# Fitting a minibinder to a DUF2829 protein

The surface to be covered belongs to a DUF2829 domain-containing protein from Pseudomonadota. It spans beta strands bearing aromatic, aliphatic and basic side chains, a neighboring loop and a short helix. The binder is a helical miniprotein of 94 residues. All structures and outcomes here are computed rather than measured, so real binding may differ.

Target sequence: MLTFGAAIEALKQGKRTCRTGWNGKGMWLALVLGYDYNPQADRGTVHALGCEKLPWIGMKTADNKFVPWLASQTDVLAEDWQILEP

Starting binder sequence: SEREEEIRLVKEDLREEIRDARELLEEVKRYKKEGKIVLDSAPYYISKARIESIKSFIKLARRYVRRRGIKDPEIERLLRELERLRKEAAKIVS

In silico complex, binder last:
């Protein structure tokens, strides 16, 4: 019974989250972290290869894939978010 | 020169990716020891995604180096080390 904002904070803490209807289907979200930013190396050099690793949210699907999650407005505005342990 | 700076920047990118790969390797070793590499777990799927990201990075870096005509023994050594780390992590997660 949580907001999306609370779910996001839980993802940042390394926890999984789901909408209430997802849990019985084995569907959940987890945050994949990017590179730690080093301000002392701020020359754009980390990107000479065009490859910066930003954080992203993945969804574990019912058929055991883990793919980038496309958030909908319905998901973002939902208040039935749940926190699951890692 | 611009080529020398380009080579230095590529090396910096490779060294950062190696640091990430080493952290991943230590993390998956810990997960394995703790019994956390199991189906339907965040450690399992996140580790697999990070391993694929490293694999993709190696492919991109080799393509860039080839396209730019960069011939540097240290860059090749760094790429080989990165592949070694990726393979070792993949073995633990598999």

Each trial changes the binder, starting from the best design so far, and is judged against that design.

## Around the target's Lys53, Arg16 and Leu49

Problem: Ser53, in the binder's second helix, hydrogen-bonds to the target's Lys53. What does S53K do?

Solution: It is predicted to destabilize the complex greatly, leaving no reliable binding arrangement. A long, positive side chain probably crowds this spot and repels the target's lysine.

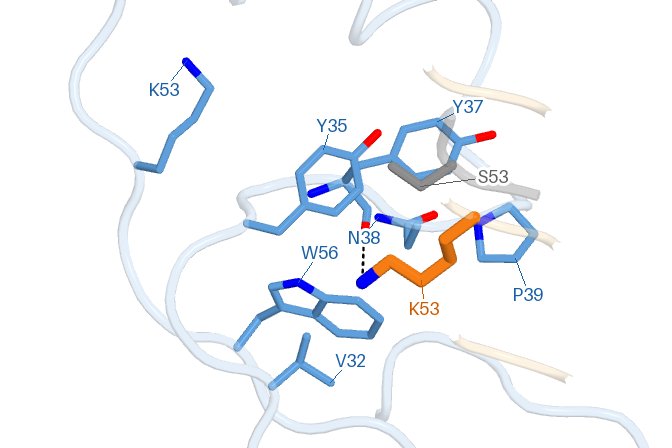
S53K, with the old side chain gray, the new one orange, and target residues including Tyr35, Lys53 and Trp56 blue. Dashes in these pictures mark polar contacts in a single prediction; the text counts only contacts that most of the models share.

Problem: The binder's Glu16, in the first helix, grazes target Tyr35, and its Ala42, in the second, rests on target Arg16. How does E16M+A42L fare?

Solution: Predicted affinity decreases sharply, and the binder's placement becomes uncertain. Leucine may be too bulky beside the arginine, but the two changes cannot be separated.

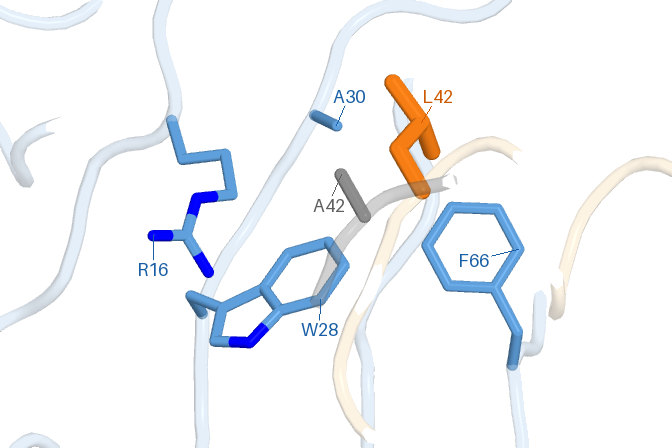
A42L beside target Arg16, Trp28, Ala30 and Phe66.

Problem: Leu60, in the binder's second helix, lightly brushes target Leu49 and Cys51. What follows from L60V?

Solution: Predicted affinity is about the same, and leucine stays. Valine still just reaches target Leu49, suggesting that the shortening gives up little.

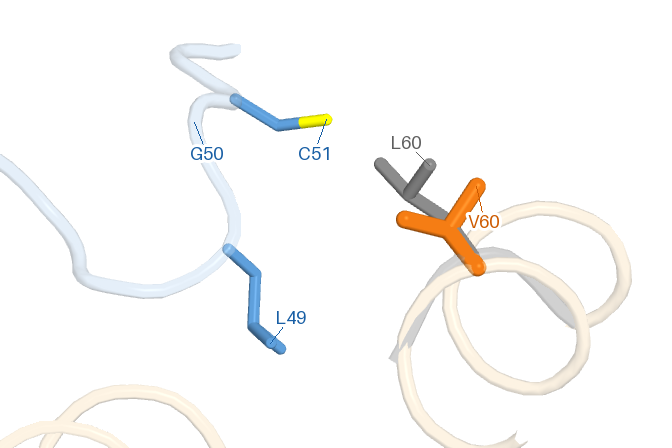
L60V near target Leu49, Gly50 and Cys51.

## The strands around the target's Phe66

Problem: Tyr45, in the binder's second helix, lies against target Trp28, Lys60 and Phe66. What is the effect of Y45V?

Solution: The variant is predicted to bind far worse, with no dependable pose. Valine is hydrophobic, but probably too short to span two aromatic rings and a lysine as tyrosine does.

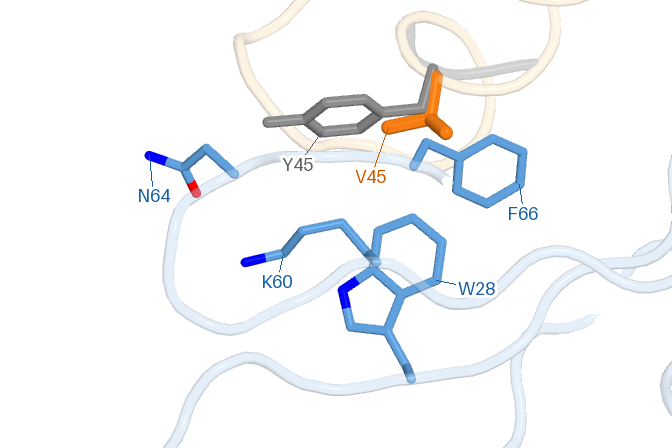
Y45V laid onto the earlier pose, with target Trp28, Lys60 and Phe66.

Problem: Next along the helix, binder Ile46 contacts target Ala30, Val32 and Phe66. What does I46V do?

Solution: Predicted affinity increases, and this becomes the best design so far. Valine keeps target Val32 and Phe66 while losing Ala30. Having one less carbon may let the helix settle more comfortably against the strands, though the contacts alone do not explain the gain.

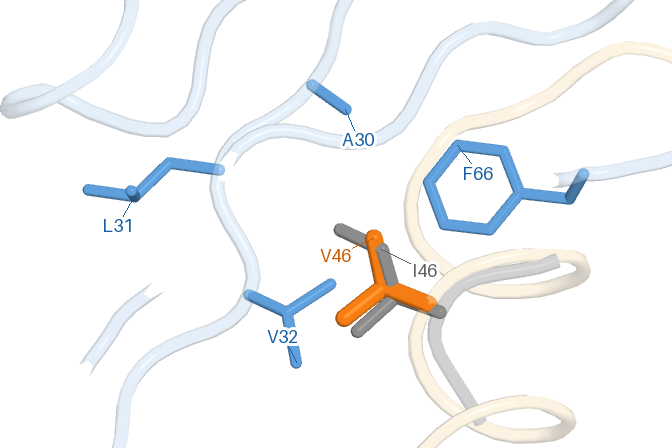
I46V facing target Ala30, Val32 and Phe66.

Problem: Glu23, in the binder's first helix, sits near the like-charged target Asp36, while Ala49, in its second, nestles against target Trp56 and Phe66. What happens with E23A+A49Y?

Solution: The pair is predicted to destabilize the complex greatly. Binder Ala23 and Arg50 now meet target Tyr35, but the new tyrosine keeps only target Trp56. Hydrogen bonds from binder Glu17 to target Tyr35 and from binder Ser53 to target Lys53 disappear. The large ring may wedge the helix away, although either change could contribute.

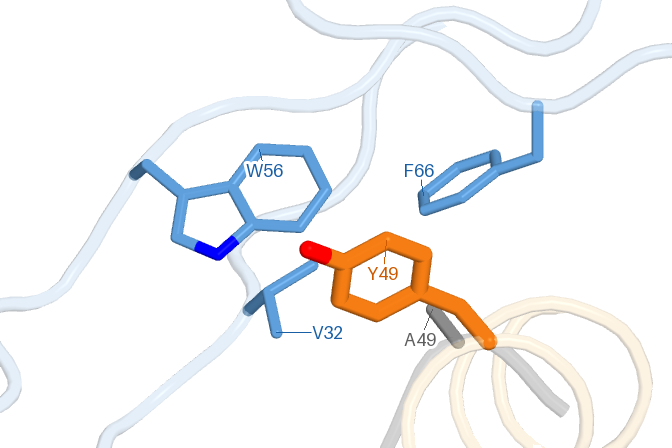
A49Y beside target Val32, Trp56 and Phe66.

## Contacts flanking the strands

Problem: Ile54, in the binder's second helix, only skims target Lys53. How does I54L turn out?

Solution: It is predicted to bind far worse, and no trustworthy pose emerges. So light a contact does not explain this. Moving the side chain's branch point might disturb the binder's own packing.

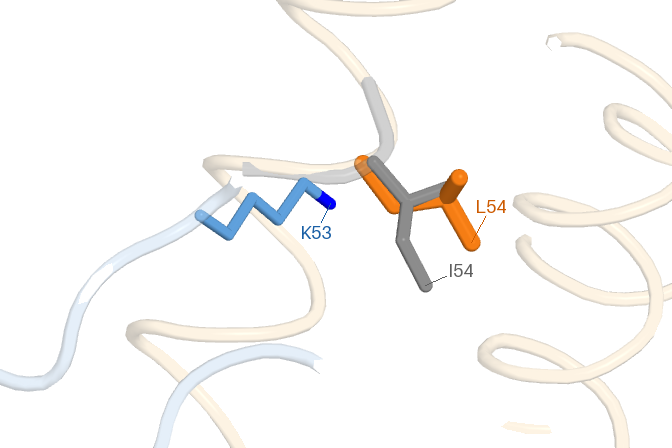
I54L laid onto the earlier pose, near target Lys53.

Problem: Leu14, in the binder's first helix, leans on target Leu49, while binder Leu60 now has no consistent target partner. What comes of L14Y+L60Y?

Solution: Predicted affinity falls steeply, and the binder cannot be placed with confidence. The rings may overcrowd the space near the target's short helix, but neither can be blamed alone.

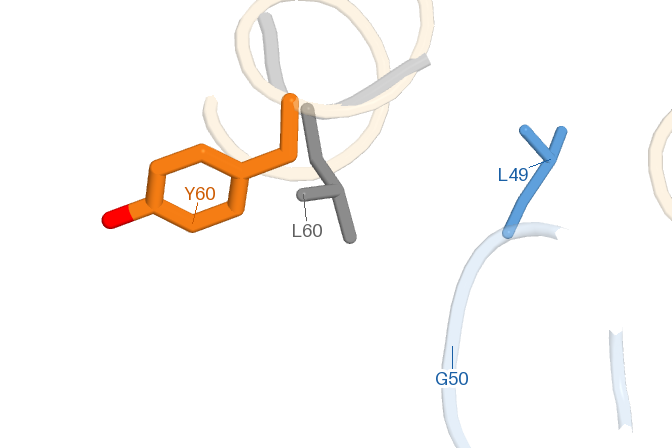
L60Y laid onto the earlier pose, with target Leu49 and Gly50.

Problem: Ser41, in a binder loop, grazes target Trp28 and Pro86, and its neighbor Ala42 rests on target Arg16 and Pro86. What does S41D+A42F do?

Solution: A large destabilization of the complex is predicted, with no settled arrangement. Phenylalanine may not fit where alanine does, or the added charge beside binder Asp40 may upset the loop.

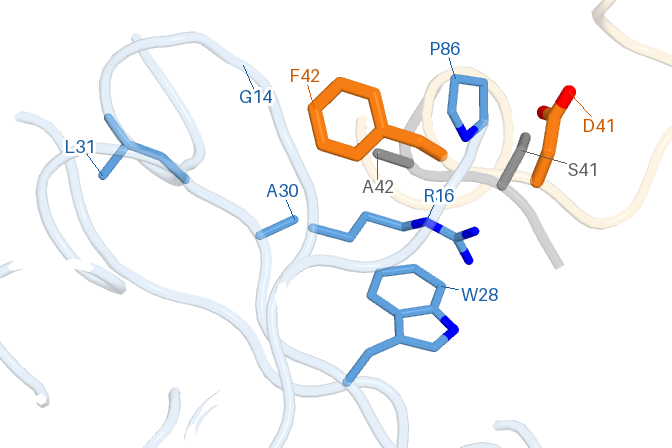
S41D+A42F among target residues including Arg16, Trp28 and Pro86.

## The first helix and the target's loop

Problem: Binder Glu17 hydrogen-bonds to target Tyr35 and forms a salt bridge with target Lys53. Binder Glu23 lies near target Asp36. What is the result of E17D+E23F?

Solution: This variant is predicted to bind far worse, and its contacts are uncertain. Aspartate keeps the charge but may lack the reach for those partners. The phenylalanine could equally be responsible.

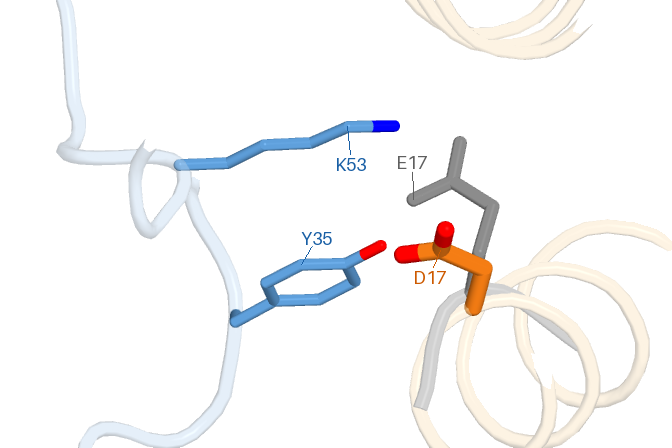
E17D laid onto the earlier pose, with target Tyr35 and Lys53.

Problem: Binder Asp13 touches target His47 and Leu49, and hydrogen-bonds to that histidine and to the target backbone at Ala48 and Leu49. How does D13K fare?

Solution: Predicted affinity decreases. Lysine still touches target Leu49 but makes none of those hydrogen bonds. Binder Leu9 gains contact with target Val46, while binder Ser53 loses its bond to target Lys53. A long, positive side chain apparently offers too little in exchange.

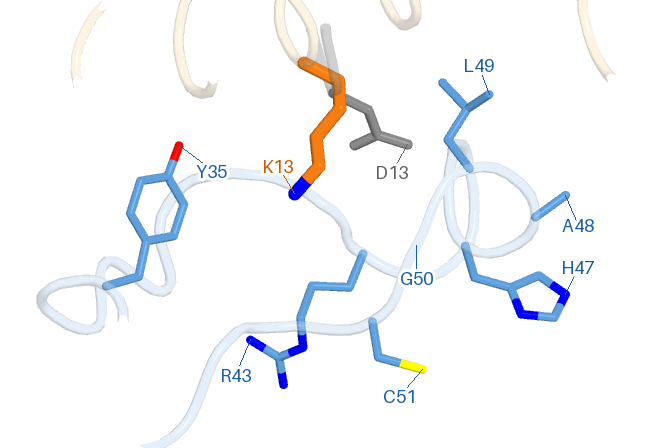
D13K beside target His47, Ala48 and Leu49.

Problem: Binder Glu16 brushes target Tyr35 and His47, and binder Ala42 meets target Arg16 and Pro86. What about E16K+A42P?

Solution: Together they are predicted to destabilize the complex severely, leaving the pose unresolved. Proline may constrain the start of the second helix, or the charge reversal may be unfavorable.

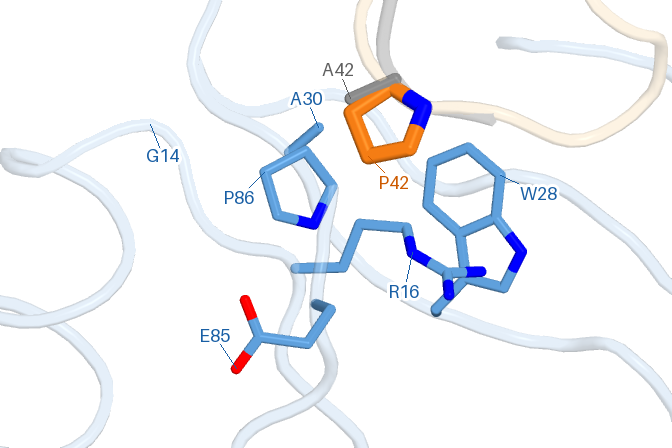
A42P laid onto the earlier pose, with target Arg16, Trp28 and Pro86.

Problem: Binder Glu23 and the nearby target Asp36 are both negative. What does E23Y do by itself?

Solution: Predicted affinity decreases greatly, and no reliable pose remains. The contacts do not explain this, since removing a like charge should relieve repulsion. All three variants replacing this glutamate fare badly, so it may support the binder's own structure.

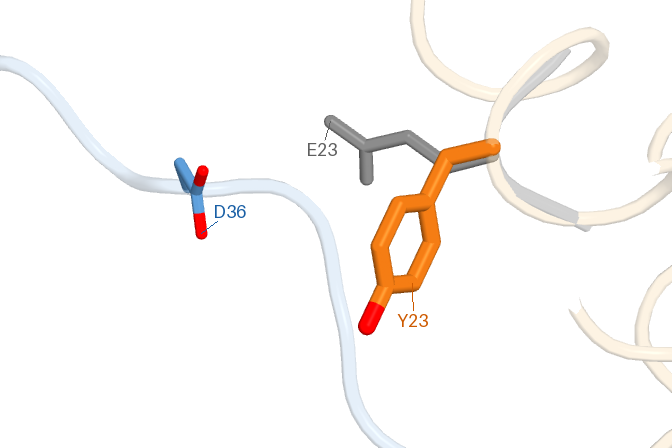
E23Y laid onto the earlier pose, near target Asp36.

## From the strands to the target's short helix

Problem: Binder Val46 sits on target Val32 and Phe66, while Arg77, in the binder's third helix, has no lasting target contact. What follows from V46I+R77E?

Solution: The variant is predicted to bind worse. Isoleucine regains target Ala30, and the new glutamate finds no regular partner on the target. This fits the earlier preference for valine, though the charge reversal may contribute.

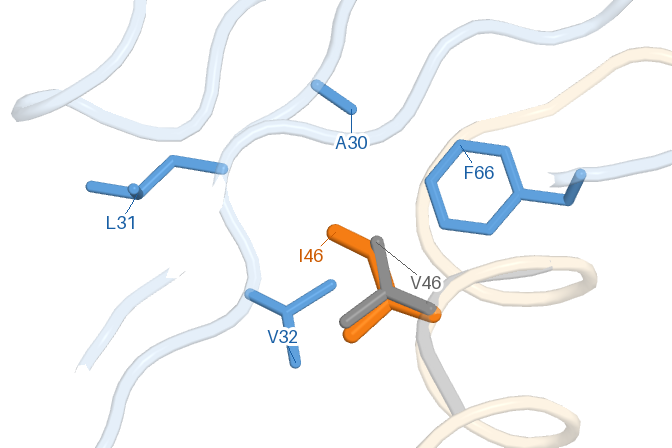
V46I facing target Ala30, Val32 and Phe66.

Problem: Tyr64, late in the binder's second helix, covers target Ala48 and Leu49. What is the effect of Y64H?

Solution: Predicted affinity is essentially unchanged, and tyrosine stays. Histidine loses target Ala48 but keeps Leu49, so a smaller ring seems adequate in this pose.

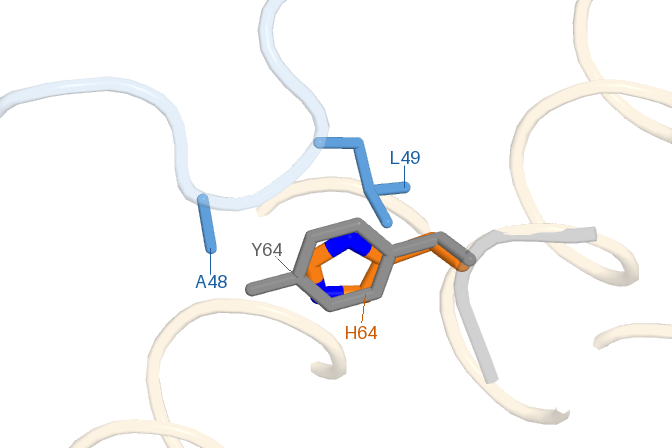
Y64H beside target Ala48 and Leu49.

Problem: Binder Asp13 hydrogen-bonds to target His47 and the backbone of Ala48 and Leu49. Arg50, in the binder's second helix, lies on target Val32. What does D13V+R50K do?

Solution: The pair is predicted to stabilize the complex, and both changes are kept. The binder shifts, placing its Val13 on target Leu49 and Gly50, and its Lys50 on target Val32 and Tyr35. Binder Leu9 and Val10 gain contact with target Val46, and binder Asp20 trades packing against target Tyr35 for a backbone hydrogen bond to it. The hydrogen bonds from binder Glu17 to target Tyr35 and binder Ser53 to target Lys53 are lost. New hydrophobic contact plausibly outweighs the missing polar bonds, but neither change can take the credit alone.

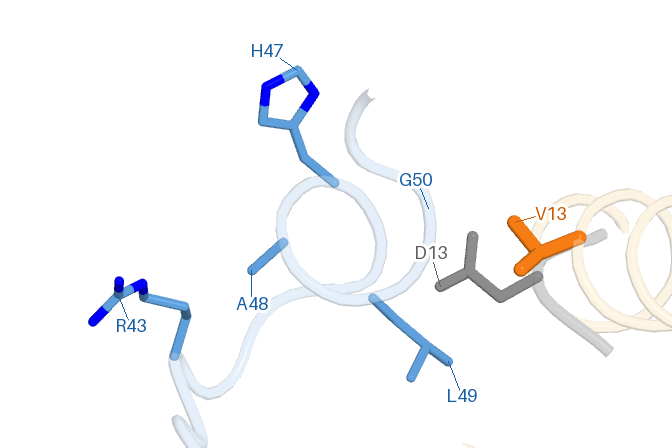
D13V near target His47, Ala48, Leu49 and Gly50.

## The whole interface

The best design overall carries D13V+I46V+R50K. It is predicted to bind far better than the starting design, with a confidently modelled interface.

Final binder sequence: SEREEEIRLVKEVLREEIRDARELLEEVKRYKKEGKIVLDSAPYYVSKAKIESIKSFIKLARRYVRRRGIKDPEIERLLRELERLRKEAAKIVS

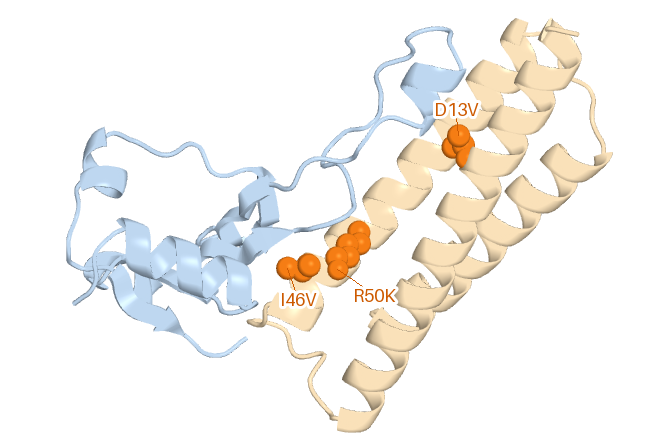
The final complex, with the target pale blue, the binder pale orange, and side chains that differ from the start as orange spheres.

Over the target's strands, the predictions favor a large aromatic residue with compact neighbors. Binder Tyr45 covers target Trp28, Lys60 and Phe66, accompanied by binder Val46, Ala49 and Ala42, though the case for the alanines rests on paired changes. Acidic side chains meet the target's positive charges: binder Asp40 pairs with target Arg16 and Lys60, and binder Glu17 with target Lys53.

At the target's short helix, the favored design covers Val46 and Leu49 with hydrophobic side chains, the binder's Leu9, Val10, Val13, Phe57, Ala61 and Tyr64. Along the loop, binder Lys50, Ser53 and Ile54 surround target Tyr35, and binder Arg67 forms a salt bridge with target Asp42.

In the binder, the predictions argue against lysine at 13 or 53, a short side chain such as valine at 45, and probably bulk at 42 or 49. They also favor keeping Glu23 and Ile54, whose importance is not evident from their contacts.